The target was an ASCH domain-containing protein from Vibrio.

Target sequence: MAQFDYKKITKKTKKLIRAAGAQFTVERNGRKRRGYMVMDGVEKGWRDDHLTETETATCICDIEVLQGDVLSFTKLRVEYRVVDSSPEQPNGEPIYWNVSISR

Starting nanobody, numbered sequentially along the chain: QVQLVESGGGVVQPGRSLRLSCAASGFTSDPVIIGWYRQAPGKQRELVARIIIIFGIRNYADSVKGRFTISRDNSKNTMYLQMNSLKPEDTAVYYCAAVEELGDDLFKQHWGQGTQVTVSS

Backbone model:
């Protein structure tokens, strides 16, 4: 267990996210990045006014995204905002990011 | 030779439940994705449920959320689809599916032969 090849695991994991996930773009400070995100279910709900539908999801993502980022899934014609993002980095090198998103 | 064999299909009344099973054999390593698809007459095959194994992520089609549950028994190489509150629109051939990693950057999807589920009164 202590001698995992994390560089190889990281490469395989990101390739799986890209293969199974939905492509999105994110723009920050004039820079546009492409990433892939696998959603662990999308949950619908309502805001306190009971008139505005919300959708939330927990996800994994192959690139770093930050709280407040807007993710554009152009092929799906939907945007989500990043609520929280934390890396999975058992040896200090991120394998992927655990992300909560809403819209 | 990878083999996926479905069982548990049948004819049931609306509102009833069925549990589908898929026995997997012939993999040299654990698959990276397992799941269920279905195909109704005259329609394209659609994803019903999947598990992305290393992440433990389960995805469901919107039409089955809250009614269907995918699960896996690793000790027997068997996965299941529990289908509750069945509706006539769930009528389809259900296919077990698994994705094998063949090496660098290559994935192969394997299919079972299908099991018929018919929901009618």
């Amino acid at each position: 267990m202590a001698q995992f090849d994390y560089k190889k695991i990281t490469k395989k994991t990101k390739k799986l996210i890209r293969a199974a996930g939905a492509q999105f773009t994110v723009e920050r400070n004039g820079r546009k990045r492409r990433g892939y995100m696998v959603m662990d279910g999308v949950e619908k709900g309502w805001r306190d006014d009971h008139l505005t539908e919300t959708e939330t999801a927990t996800c994994i993502c192959d690139i770093e995204v930050l709280q407040g980022d807007v993710l554009s899934f152009t092929k799906l014609r939907v945007e989500y905002r990043v609520v929280d993002s934390s890396p999975e980095q058992p040896n200090g090198e991120p394998i992927y990011w655990n992300v909560s998103i809403s819209r | 030779q990878v083999q996926l064999v479905e069982s548990g299909g049948g004819v049931v009344q609306p509102g009833r439940s069925l549990r589908l099973s898929c026995a997997a054999s012939g993999f040299t390593s654990d698959p990276v994705i397992i799941g269920w698809y279905r195909q109704a007459p005259g329609k394209q095959r659609e994803l019903v449920a999947r598990i992305i194994i290393i992440f433990g992520i389960r995805n469901y089609a919107d039409s089955v959320k809250g009614r269907f549950t995918i699960s896996r028994d690793n000790s027997k190489n068997t996965m299941y689809l529990q289908m509750n509150s069945l509706k006539p629109e769930d009528t389809a051939v259900y296919y077990c599916a698994a994705v094998e990693e063949l090496g660098d950057d290559l994935f192969k999807q394997h299919w079972g032969q299908g099991t018929q589920v018919t929901v009618s009164s």

All structures and binding effects described here came from computed models of the complex, not from measurements.

The first mutation, N59D, made the nanobody bind worse in the prediction. In the starting design, which served as the template, Asn59 of CDR2 hydrogen-bonded to the backbone of target Met39. With aspartate, no reliable complex emerged. Aspartate lacks the amide's hydrogen-bond donor and would bring a negative charge near target Asp40, and either might explain the loss.

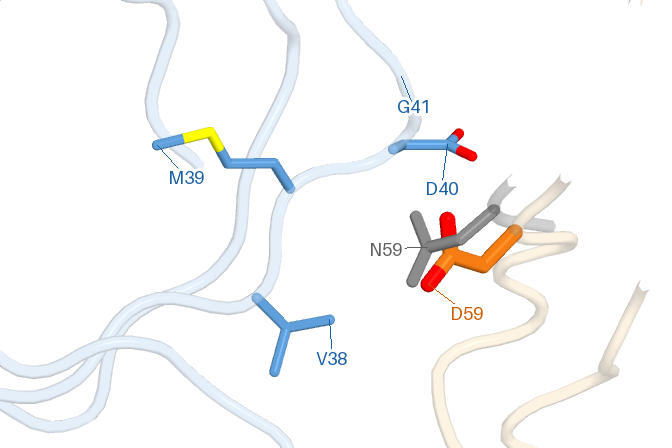
N59D near target Val38, Met39, Asp40 and Gly41, with the old side chain gray, the new one orange and target residues blue. The close-ups each come from a single predicted structure, whose polar contacts are dashed; some don't hold up in repeat predictions, and the text doesn't count them.

With I57V built in, the nanobody was predicted to be a looser partner. Ile57 of CDR2 had rested against target Val38, Asp40 and Ile60, whereas the mutant could not be placed with confidence. Valine is only one carbon smaller, which suggested that this patch needed the full reach of isoleucine.

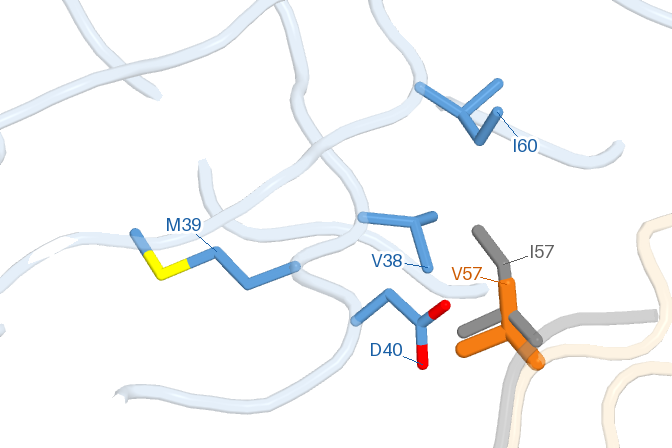
I57V beside target Val38, Asp40 and Ile60.

The computed verdict on N59H was reduced binding. The mutant had no dependable pose in which to look for the template's hydrogen bond to target Met39. Histidine can donate such a bond, so the two replacements of binder Asn59 together suggested that the size and geometry of the amide mattered.

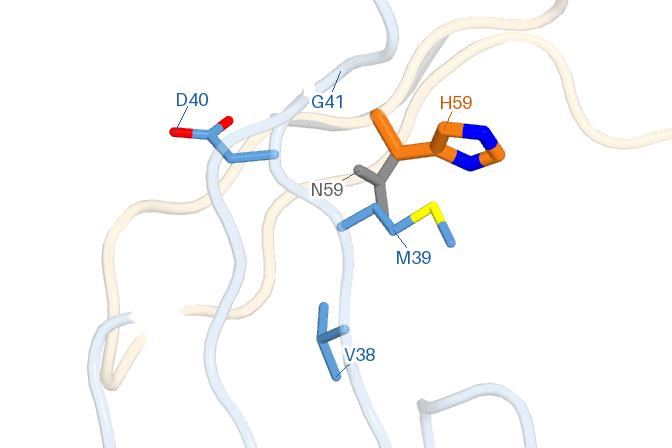
N59H laid onto the template's pose, near target Met39 and Asp40.

V32Y, in CDR1, weakened predicted binding. The template's Val32 lay against Leu16 on a target helix, and tyrosine left the docking uncertain. A large aromatic ring probably did not fit where a small aliphatic group had met the leucine.

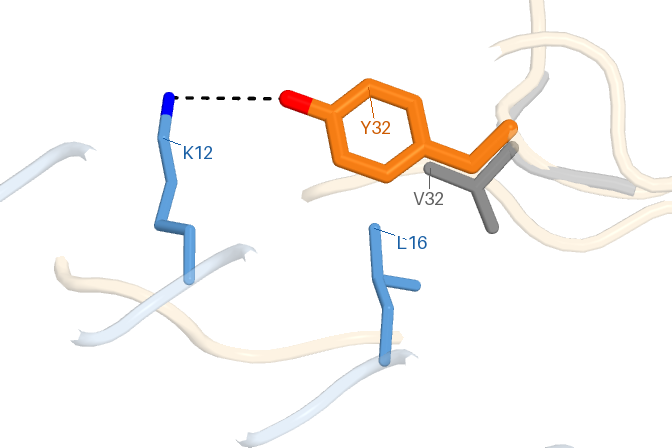
V32Y with target Lys12 and Leu16.

When E101D was introduced into CDR3, the modelled nanobody became a tighter partner. Glu101 had leaned on target Lys12, and Asp101 kept that contact while adding a salt bridge to it. The shorter side chain apparently positioned its carboxylate better, although binder Asp105 lost its salt bridge to target Lys15. This mutant became the template.

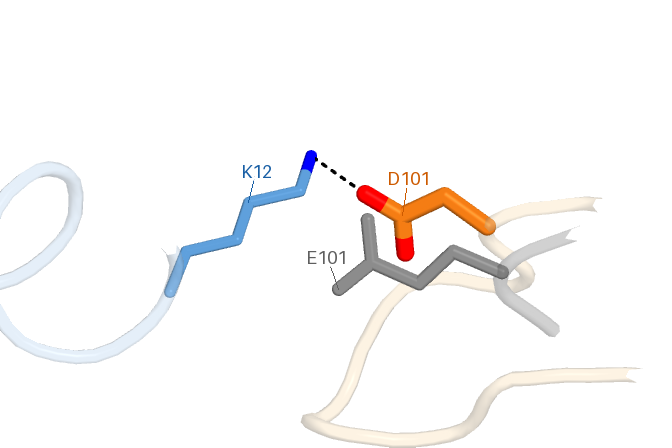
E101D beside target Lys12.

For I33D, R50K and D104L together, the verdict was greatly reduced binding in the model. In the template, Ile33 of CDR1 touched target Leu16, Arg50 of CDR2 lay against target Ala20 and hydrogen-bonded to its backbone, and Asp104 of CDR3 grazed target Lys15. The mutant gave no credible complex. A charge beside the leucine and a shorter hydrogen-bond donor were both plausible costs, but the three mutations could not be separated.

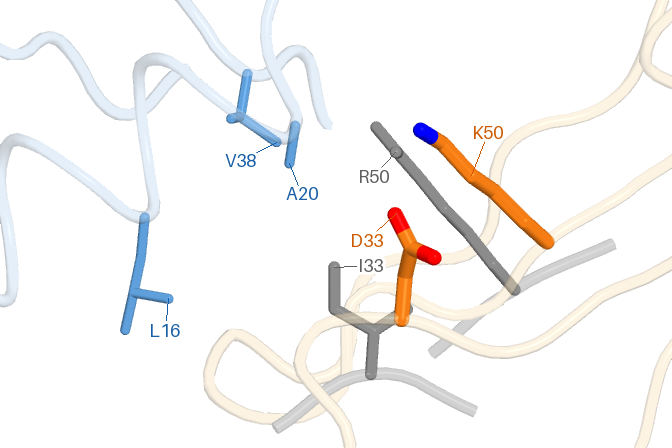
R50K and I33D with target Leu16, Ala20 and Val38.

D105G was predicted to make the nanobody bind far worse. In this template, Asp105 of CDR3 contacted target Lys11 and Lys15, forming a salt bridge with the first and a hydrogen bond from its own backbone to the second. The mutant's position on the target was unresolved. Glycine removed the charge and may also have slackened the loop.

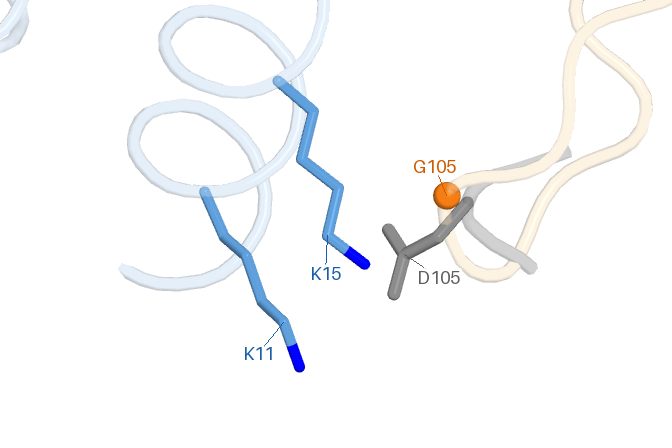
D105G with target Lys11 and Lys15.

Carrying both D105G and F107Y, the nanobody was expected to be a much looser partner. Phe107 of CDR3 had covered target Lys15, Leu16 and Ala19, but again no trustworthy pose was found. Because D105G alone had been so damaging, the result said little about the tyrosine.

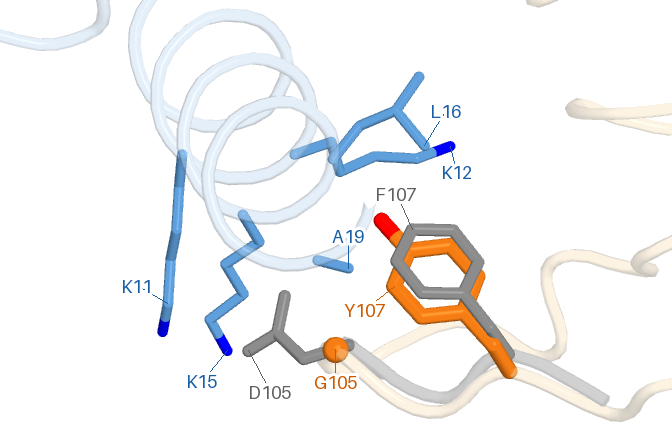
F107Y and D105G near target Lys11, Lys15, Leu16 and Ala19.

The prediction for I52Y was sharply reduced binding. Ile52 of CDR2 only brushed target Leu16, Ala20 and Val38, yet enlarging it left no convincing complex. Those light contacts probably marked a narrow hydrophobic space with no room for a phenol ring.

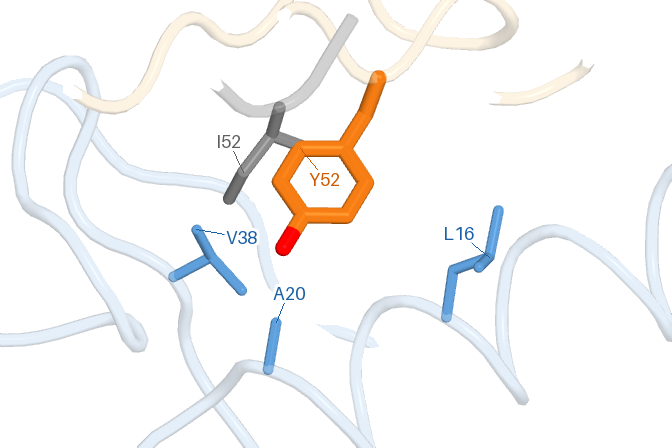
I52Y among target Leu16, Ala20 and Val38.

I54L and F107Y together made the nanobody bind better in the model. In CDR2, Leu54 settled against target Leu16, which Ile54 had scarcely reached. Tyr107 kept the ring's contacts with target Lys15 and Ala19 and traded packing on Leu16 for a hydrogen bond to its backbone. The backbone of binder Leu106 also gained a hydrogen bond to target Lys15, while binder Asp101 lost its packing and salt bridge with target Lys12. Either mutation could have improved the fit to the helix, and both entered the template.

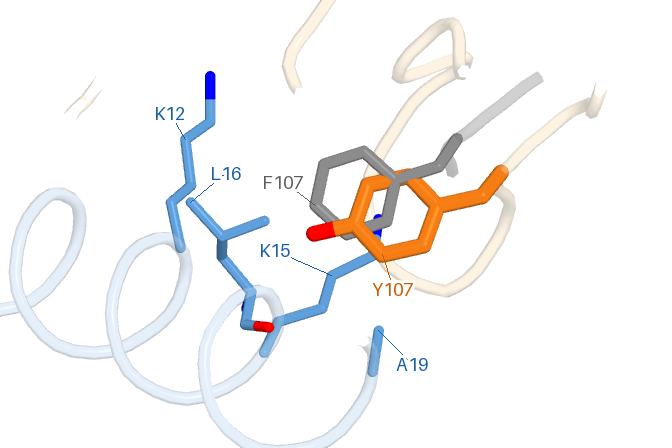
F107Y with target Lys12, Lys15, Leu16 and Ala19.

Adding I53P and D105G gave a far looser predicted partner. Position 53 of CDR2 made no lasting target contact as either residue, and binder position 105 only skimmed target Lys15 before and after. The changes lay elsewhere: binder Arg50 and Ile52 lost their packing on target Ala20 and Val38, respectively, and the Leu106 backbone bond disappeared, although binder Phe55 gained contact with target Leu16. This pattern suggested an indirect effect through loop shape.

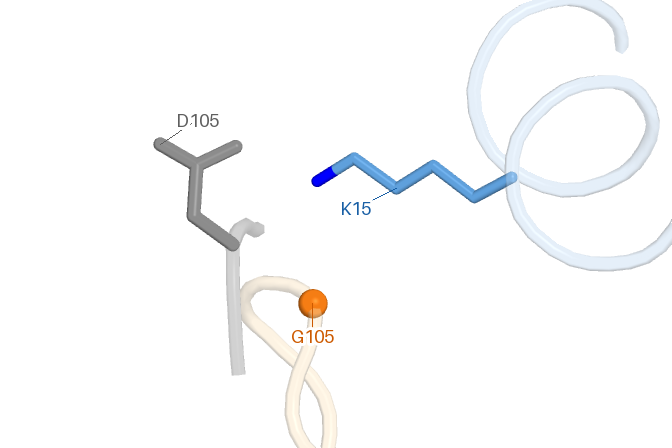
D105G beside target Lys15.

The computed verdict on L102G, G103E and L106P, all in CDR3, was improved binding. Leu102 had made no steady contact, but Gly102 hydrogen-bonded through its backbone to target Lys15. Pro106 gave up the corresponding bond made by Leu106. Glu103 lightly touched target Lys8 as well as Lys15, which Gly103 had already grazed. Binder Asp101 switched its salt bridge from target Lys15 to Lys12, and binder Tyr107 gained packing on target Leu16. The loop seemed to have resettled along the lysine-rich helix, though no single mutation could be credited. All three were carried into the template.

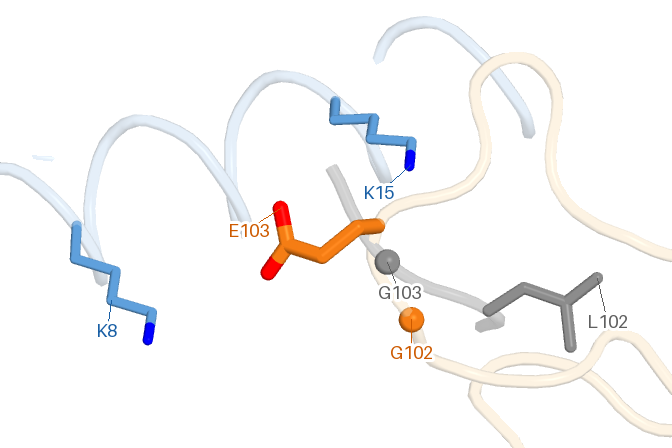
G103E and L102G with target Lys8 and Lys15.

F55K worsened predicted binding. Phe55 of CDR2 had nestled among target Thr13, Leu16, Ile17, Ile60 and Tyr96. Lysine retained only Tyr96 and added a hydrogen bond to target Asn98. Binder Leu54 and Ile57 picked up contacts with target Tyr96 and Ile60, respectively, but these apparently could not replace an aromatic ring in a largely hydrophobic pocket.

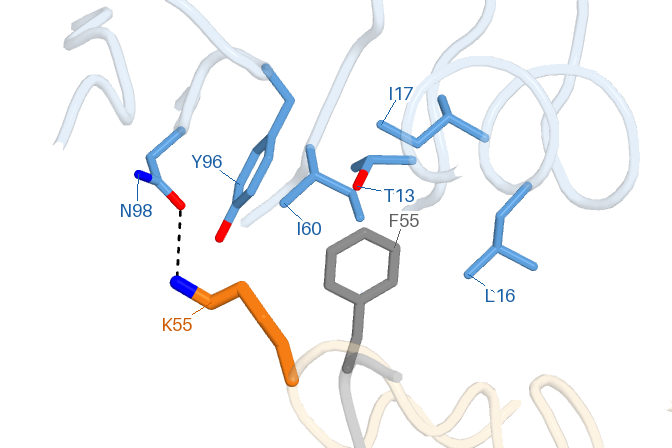
F55K among target Thr13, Leu16, Ile17, Ile60, Tyr96 and Asn98.

With R50H, the target was predicted to find the nanobody a much looser partner. Arg50 had both packed against target Ala20 and bonded to its backbone, whereas His50 made no persistent contact, probably because it was too short. The backbone hydrogen bonds from binder Gly102 and Asp104 to target Lys15 also vanished, so the disturbance extended to CDR3.

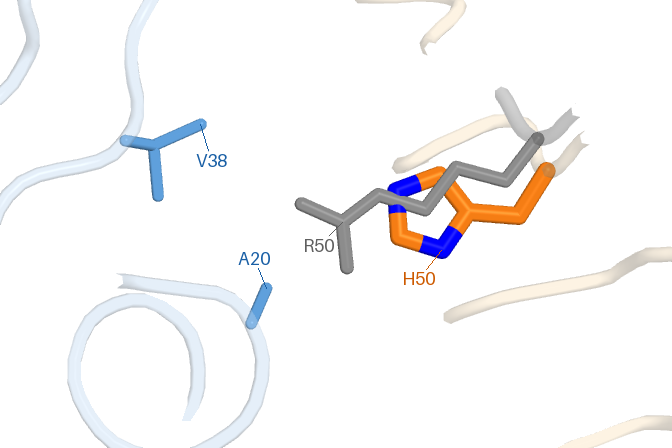
R50H near target Ala20 and Val38.

For F55Y, the modelled outcome was severely reduced binding. A single added hydroxyl left the nanobody without a well-defined pose. The pocket around binder Phe55, lined by target Leu16, Ile17 and Ile60 among others, presumably offered that group neither space nor a hydrogen-bond partner. Like the lysine result, this pointed to a preference for a nonpolar side chain.

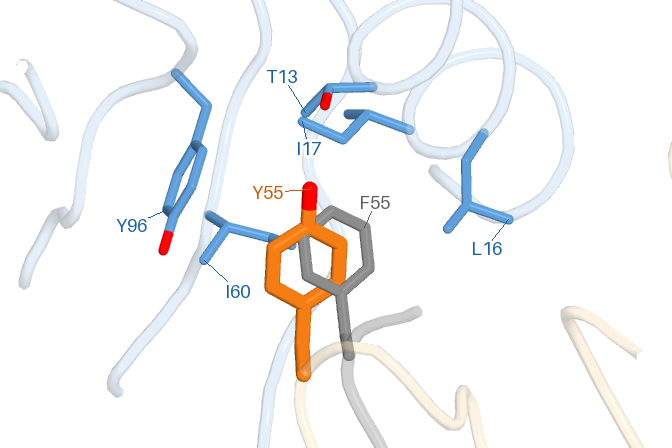
F55Y among target Thr13, Leu16, Ile17, Ile60 and Tyr96.

V32I, E103D and Y107F together made the nanobody bind worse in the prediction. Ile32 touched target Leu16 as valine had, and Asp103 kept a glancing contact with target Lys15 but not Lys8. Phe107 still met target Lys15 and Leu16 but exchanged Ala19 for Lys12. Binder Ile52 lost contact with target Ala20, and binder Gly102 lost its bond to Lys15. Several small shifts may have added up.

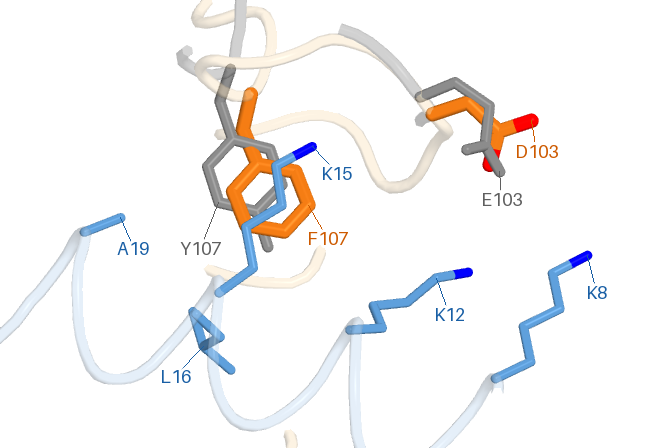
Y107F and E103D with target Lys8, Lys12, Lys15, Leu16 and Ala19.

Introduced alone, I53P left the nanobody an essentially unchanged partner in the model. Neither side chain engaged the target steadily, and neighbouring Ile52 lost its packing on target Ala20 and Val38 at no evident cost. The template was kept. This tolerance implicated D105G, alone or in concert with the proline, in the earlier loss from that pair.

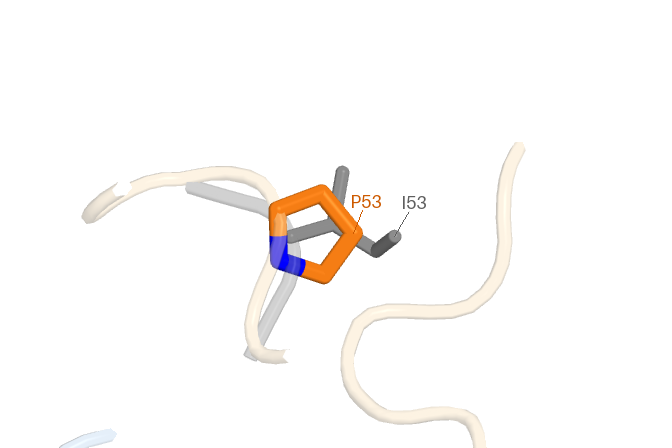
I53P, with no target residue close enough to be drawn.

The predicted verdict on Y107F alone was reduced binding. Both rings contacted target Lys15, Leu16 and Ala19, and binder Asp101 even gained packing on target Lys12, so the contacts did not explain the loss. The reversion did indicate that the hydroxyl contributed, although its earlier hydrogen bond to the Leu16 backbone was not seen in this template.

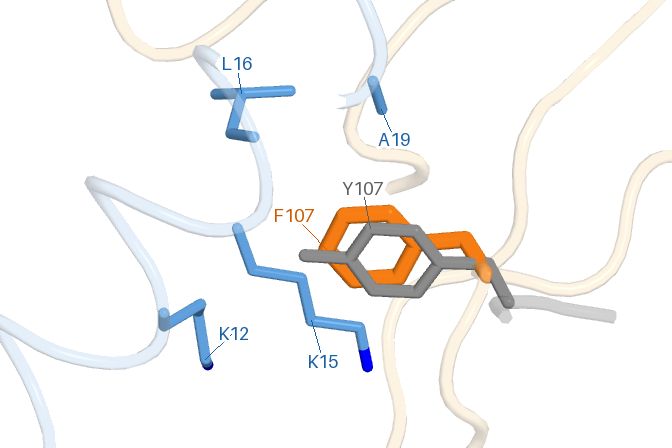
Y107F with target Lys12, Lys15, Leu16 and Ala19.

The best design overall carried I54L, E101D, L102G, G103E, L106P and F107Y. It was predicted to bind far better than the starting nanobody, and its interface was modelled with confidence.

Final sequence: QVQLVESGGGVVQPGRSLRLSCAASGFTSDPVIIGWYRQAPGKQRELVARIIILFGIRNYADSVKGRFTISRDNSKNTMYLQMNSLKPEDTAVYYCAAVEDGEDDPYKQHWGQGTQVTVSS

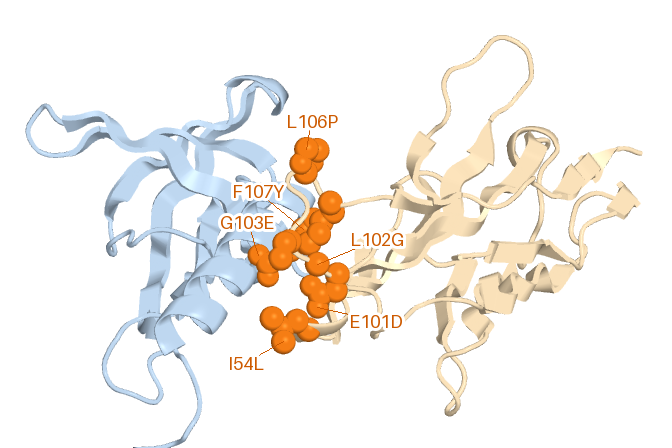
The final complex, with the target pale blue, the binder pale orange and side chains that differ from the start as orange spheres.

The predictions favored a binder that surrounded target Leu16 and the adjoining hydrophobic surface with closely fitted side chains. Binder Val32, Ile33, Ile52, Leu54, Phe55 and Tyr107 all met that leucine, while Ile57 reached target Val38 and Asp40. The two aromatic sites had opposite preferences, with phenylalanine favored at binder position 55 and tyrosine at 107. Binder Arg50 and Asn59 supplied hydrogen bonds to the target backbone at Ala20 and Met39, and no replacement tried matched them.

Along the target's lysines, the models favored an acidic CDR3, with Asp101 paired to target Lys12 and the backbones of Gly102 and Asp104 bonded to target Lys15. They also favored keeping binder Asp105, even where its direct contact was slight. The changes to avoid in the binder, by these predictions, were glycine at 105, bulky tyrosine at 32 or 52, a shorter side chain at 50 or 57, loss of the amide at 59, and a charge or hydroxyl at 55.